Target, the C-phycocyanin beta subunit of Synechococcus elongatus: TFDAFTKVVAQADARGEFLSDAQLDALSRLVAEGNKRIDTVNRITGNASSIVANAARALFAEQPSLIAPGGNAYTNRRMAACLRDMEIILRYVTYAVFTGDASILDDRCLNGLRETYLALGVPGASVAEGVRKMKDAAVAIVSDRNGITQGDCSAIISELGSYFDKAAAAVA

Starting minibinder, 67 residues: PNFQWSQGEPNPKDKSFVEVARELVEEKKAGNPPFSPSTLRNAFEIMEIHYTEEEKKIVEELKKELQ

Modelled complex:
């Protein structure tokens, strides 16, 4: 926030002017947007364990071979690795939502991920479905107006959904 | 990030669910875990469908050792 304030002041100083109503209104909207993004991330982060576990349970209910002998999530260690991987994807989605920019999700999480799972023998379509289950849970949580979010968050919620969709497509 | 689902870990033919769960708990207590306590708890709970009643009791005690 301080960088944005410094830049607006530099603009005003270049013209020898006090900060205008338009400049102050723009900053007020930026702060309000930031508060909505903070709340969204807080609500997801505070529920991350349940988002991941419930998505995994739903995935395994649909694809029980994954947790049967010979399956990719069979054994306590493989299950823990599966849940950790899902949580990592969720975490990078929260970074993208916070910044309003998919680049960190693309560059640090999704780049090469399909190939990694192919090499590990994990079906990409199954990973994609797990991501879609997390999308549904996360969107439901942040759409619940019982939180402290003020104003219309529909654009941020749609943006959140798009990051999950990007992740699902990247691994499918 | 080091994505690890099925990362080279063989199905241990001579290890029970309890033995693997105990190893994971000991790794966590030693300060070298890739997994958080909540991740381990959830993994143990999801895999419960495979436990005998004896194994279930032992895993419940192991879960108490996670903070």

The binder's N-terminal loop lay along target Asp85, Ile88 and Tyr117. Its first helix faced target Asn76 and Arg77, and its second covered a largely nonpolar patch around target Phe60, Met79 and Ala80. All structures and effects on binding here are computed estimates, and none was measured.

## Variant 1: Phe35→Met

Binder loop residue Phe35 rested against target Ala80, Ala81 and Arg84. The replacement ranked worse than the starting design and was dropped. Methionine lost the Ala81 contact, and binder Pro34 lost its backbone hydrogen bond to target Arg84. A flat ring probably covered these small alanines better.

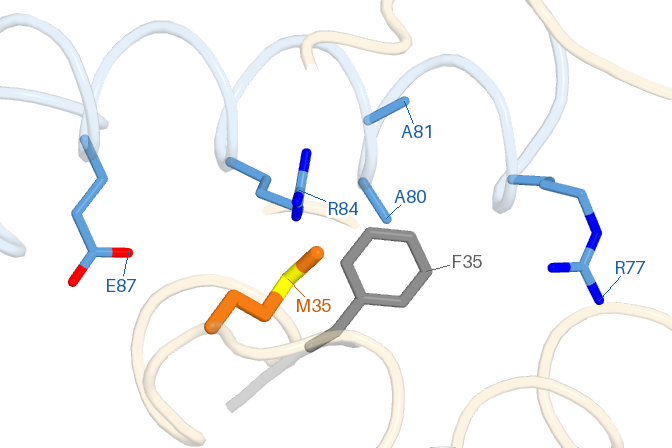
Phe35→Met, with the old side chain gray, the new one orange, and target residues including Ala80, Ala81 and Arg84 blue. Each close-up shows one of several predicted models, with close polar atoms joined by dashes; some don't hold up in repeat predictions, and the text doesn't count them.

## Variant 2: Val20→Gln

Val20, in the binder's first helix, only grazed target Asn76 and Arg77. This variant was predicted to bind more tightly and became the best design so far. Glutamine lay against Asn76 and hydrogen-bonded to its backbone, suggesting that a longer, polar side chain reached a partner unavailable to valine.

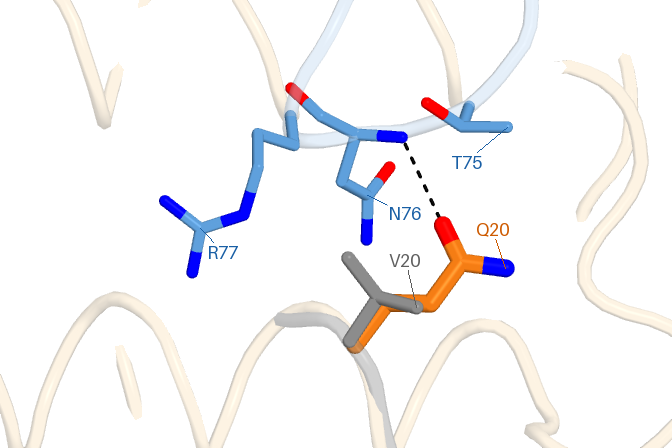
Val20→Gln beside target Thr75, Asn76 and Arg77.

## Variant 3: Phe3→Gln + Gly8→Glu + Phe17→Leu

Binder Phe3 nestled among target Asp85, Ile88, Ile89, Leu113 and Tyr117. The Gly8 backbone bonded to target Arg78, and Phe17 met target Tyr74 and Asn76. The combination came out far behind in the prediction and was discarded. Gln3 bonded to target Arg84 but lost Ile89, Leu113 and Tyr117. Glu8 made no lasting contact, while Leu17 kept the old partners. Lost hydrophobic burial at position 3 was a plausible cause, though not isolated.

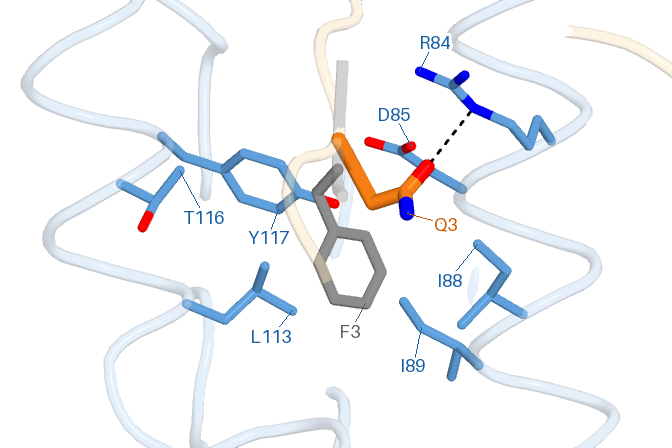
Phe3→Gln among target Arg84, Asp85, Ile88, Ile89, Leu113 and Tyr117.

## Variant 4: Phe17→His

In the binder's first helix, Phe17 leaned on target Tyr74 and bonded through its backbone to target Asn76. Histidine was predicted to be tolerated, without gain, and was not kept. Both interactions survived, so a smaller, polar ring apparently sufficed.

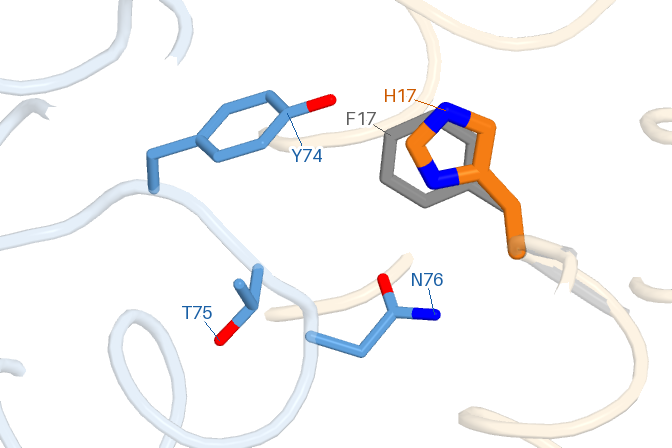
Phe17→His near target Tyr74, Thr75 and Asn76.

## Variant 5: Pro12→Asp

Binder loop residue Pro12 touched target Thr75. The variant ranked level with the best design so far and was set aside. Aspartate retained that contact and added a salt bridge to target Arg77, perhaps offset by lost backbone bonds from binder Ser6 and Gly8 to target Arg78.

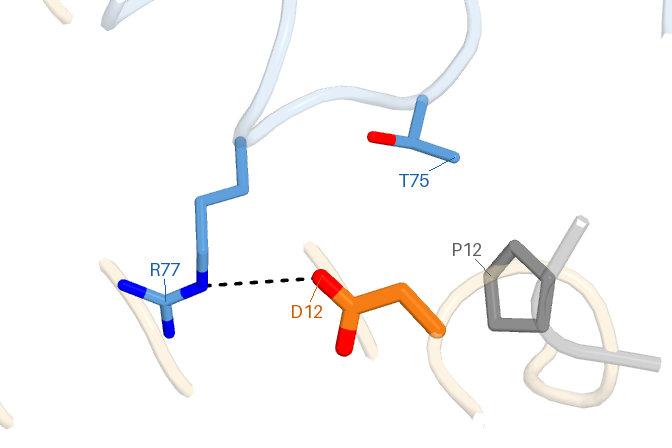
Pro12→Asp with target Thr75 and Arg77.

## Variant 6: Ala21→Tyr + Ser38→Gln + Met47→Ser

On the binder's helices, Ala21 brushed target Asn76, Ser38 brushed target Ser49, and Met47 sat against target Tyr74, Thr75 and Met79. Together the replacements were predicted to be highly damaging, and none was retained. Tyr21 and Gln38 stayed peripheral, while Ser47 only skimmed target Asn76 and Met79. Losing methionine's nonpolar bulk may have mattered, but the other replacements could have contributed.

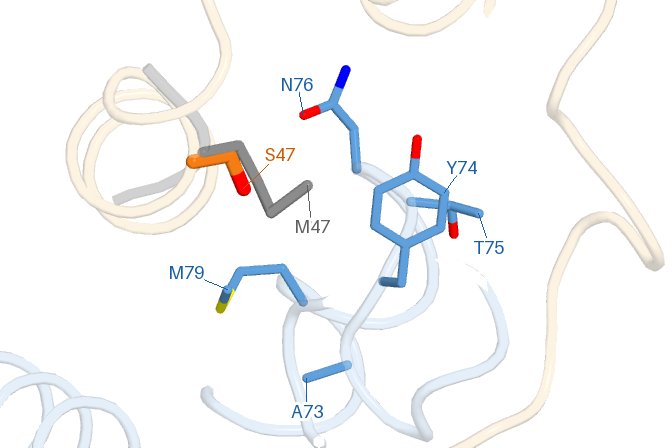
Met47→Ser facing target Tyr74, Thr75, Asn76 and Met79.

## Variant 7: Ser6→Gly + Pro12→Asp + Lys13→Glu

In the binder's N-terminal loop, Ser6 hydrogen-bonded to target Asn72 and Arg78, Pro12 touched target Thr75, and Lys13 had no stable partner. The trio came out ahead in the prediction and was carried forward. Gly6 made only faint contact, and Asp12 formed a salt bridge with target Arg77. Glu13 paired with target Arg78, lay against Tyr74 and bonded to the Gly70 backbone. Matching both arginines with acids likely helped, although Asp12 alone had been neutral and neither other replacement was tested separately.

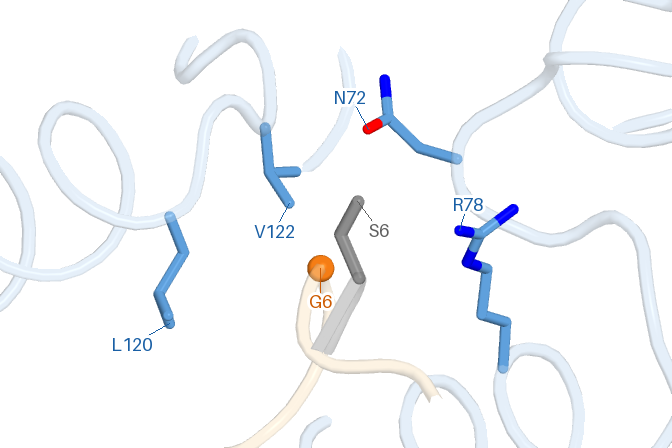
Ser6→Gly near target Asn72, Arg78, Leu120 and Val122.

## Variant 8: Pro34→Glu

Binder loop residue Pro34 made a backbone hydrogen bond to target Arg84. Glutamate ranked slightly better and joined the best design so far. It kept that bond and added no salt bridge, so the contacts did not explain the small gain.

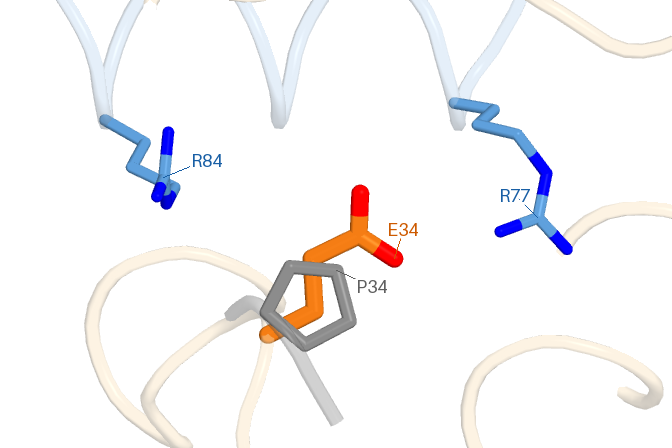
Pro34→Glu with target Arg77 and Arg84.

## Variant 9: Glu45→Trp

Glu45, on the binder's second helix, scarcely reached target Arg57. Predicted binding was about unchanged, and glutamate stayed. Tryptophan spread over target Ala53 and Arg57, but covering this edge of the site seemed to offer little net benefit.

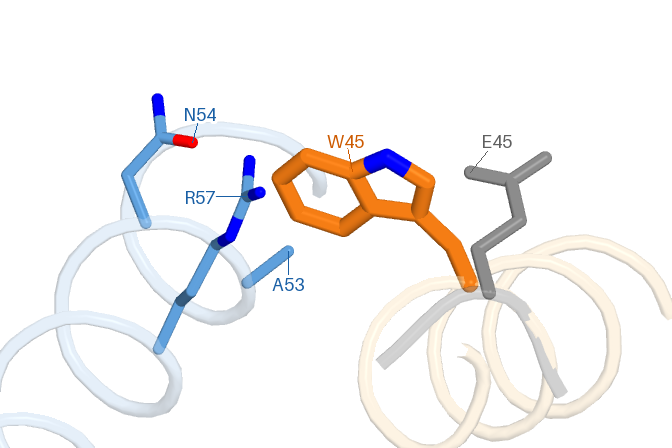
Glu45→Trp beside target Ala53, Asn54 and Arg57.

## Variant 10: Pro1→Asp

The binder's Pro1 lay against target Ile88 and Tyr92. The variant was predicted to bind slightly more weakly and was dropped. Aspartate found no consistent contact, probably because its charge suited this hydrophobic surface poorly.

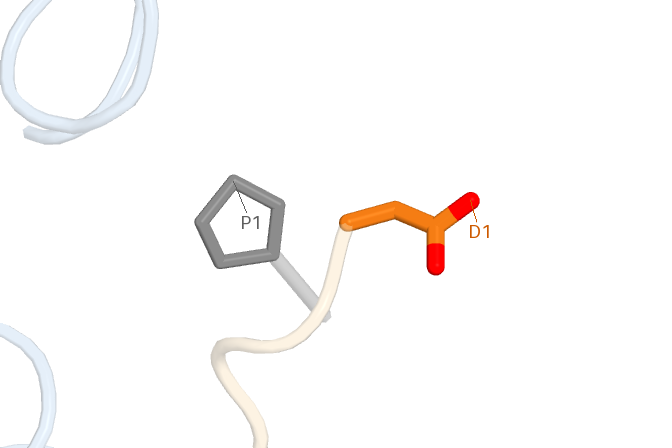
Pro1→Asp, with the old binder overlaid on the new pose and no target residue close enough to draw.

## Variant 11: Trp5→Phe

Binder Trp5 sat among target Cys82, Asp85, Tyr117, Val122 and Val127 and hydrogen-bonded to the target's Asn72 backbone. Phenylalanine ranked about the same and was not adopted. It lacked that bond but kept the pocket contacts and the backbone bond to Asp85, and also touched Asn72 and Ala73. Aromatic filling appeared to matter more than the indole hydrogen bond.

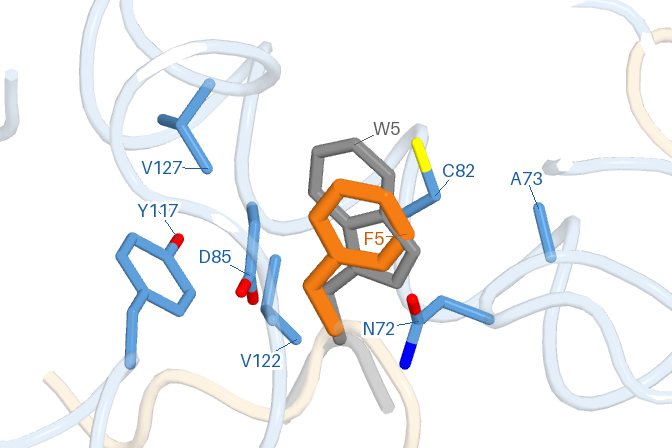
Trp5→Phe among target Asn72, Cys82, Asp85, Tyr117, Val122 and Val127.

## Variant 12: Ile49→Pro

Ile49, late in the binder's second helix, touched target Ile67. Proline was predicted to be tolerated, with no advantage, so isoleucine remained. The contact disappeared, suggesting it was dispensable, and proline may have been less disruptive so near the helix end.

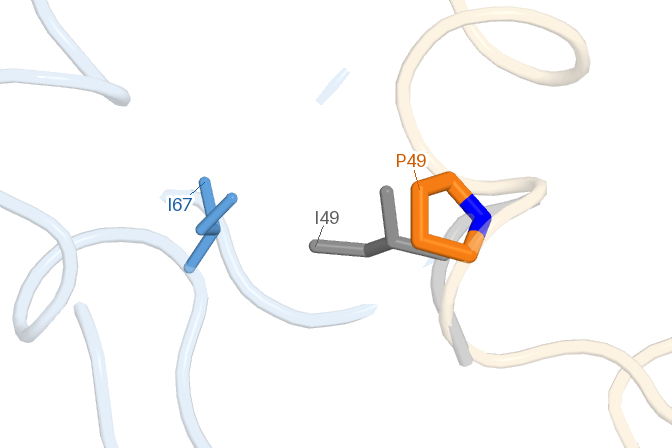
Ile49→Pro opposite target Ile67.

## Variant 13: Pro1→Gln + Gly6→Trp + Tyr51→Gln

Binder Pro1 met target Ile88 and Tyr92, Gly6 lightly brushed the target around Asn72 and Val122, and Tyr51 hydrogen-bonded to target Asn76. The set ranked worse and was discarded. Gln1 bonded to Tyr92 but left Ile88, Trp6 made broad contact including target Cys82 and Pro123, and Gln51 disengaged. Binder Phe3 also lost target Asp85 and Ile89. The loop may have been displaced, but no single replacement could be blamed.

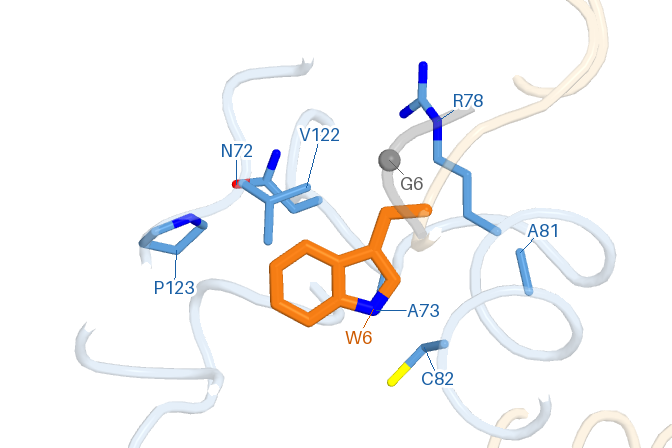
Gly6→Trp near target Asn72, Ala73, Cys82, Val122 and Pro123.

## Variant 14: His50→Leu

His50, ending the binder's second helix, bonded to the backbone of target Ile67 and rested on target Tyr74. Leucine came out level in the prediction and was not kept. It preserved only the Tyr74 contact, implying that the hydrogen bond was not essential.

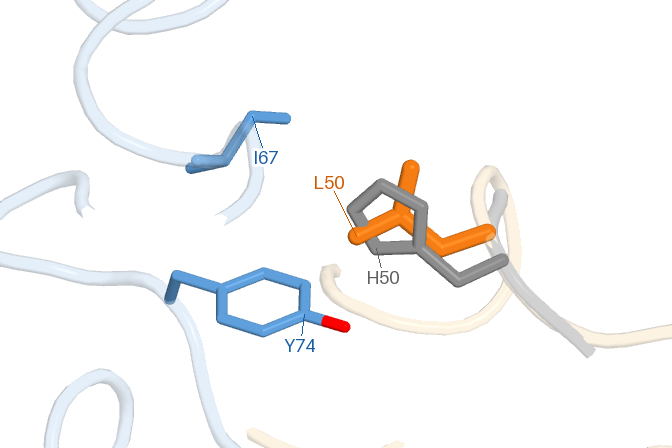
His50→Leu beside target Ile67 and Tyr74.

## What the predictions favor

Variant 8 was the best overall and ranked far better than the start. It carried Ser6→Gly + Pro12→Asp + Lys13→Glu + Val20→Gln + Pro34→Glu.

Final sequence: PNFQWGQGEPNDEDKSFVEQARELVEEKKAGNPEFSPSTLRNAFEIMEIHYTEEEKKIVEELKKELQ

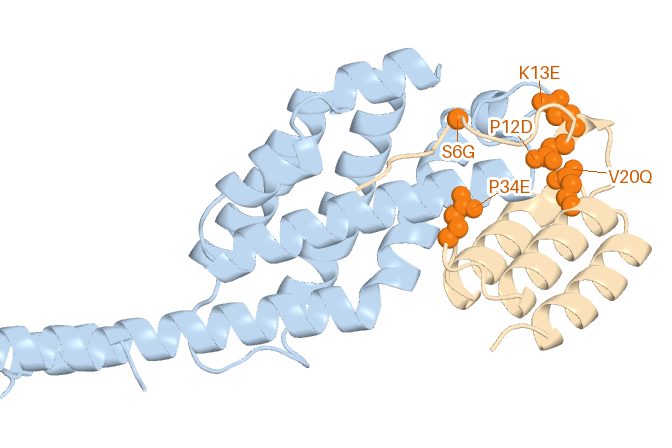
The final complex, with the target pale blue, the binder pale orange, and side chains that differ from the start as orange spheres.

The predictions favor hydrophobic binder side chains at the main anchors: Phe3 against target Ile88, Ile89 and Leu113, tryptophan or phenylalanine at position 5, Phe35 over target Ala80 and Ala81, and Met47 beside target Met79. Support for Phe3 and Met47 came only from combined replacements. They also favor binder Gln20 reaching the backbone of target Asn76 and, as a group with Gly6, acids at positions 12 and 13 facing target Arg77 and Arg78. Binder Glu34 is slightly preferred.

Binder positions 17, 45, 49 and 50 each tolerated the single replacement tried. The predictions argue against methionine at 35, mildly against aspartate at 1, and tentatively against polar side chains at 3 and 47. Extra contacts alone did not ensure tighter predicted binding.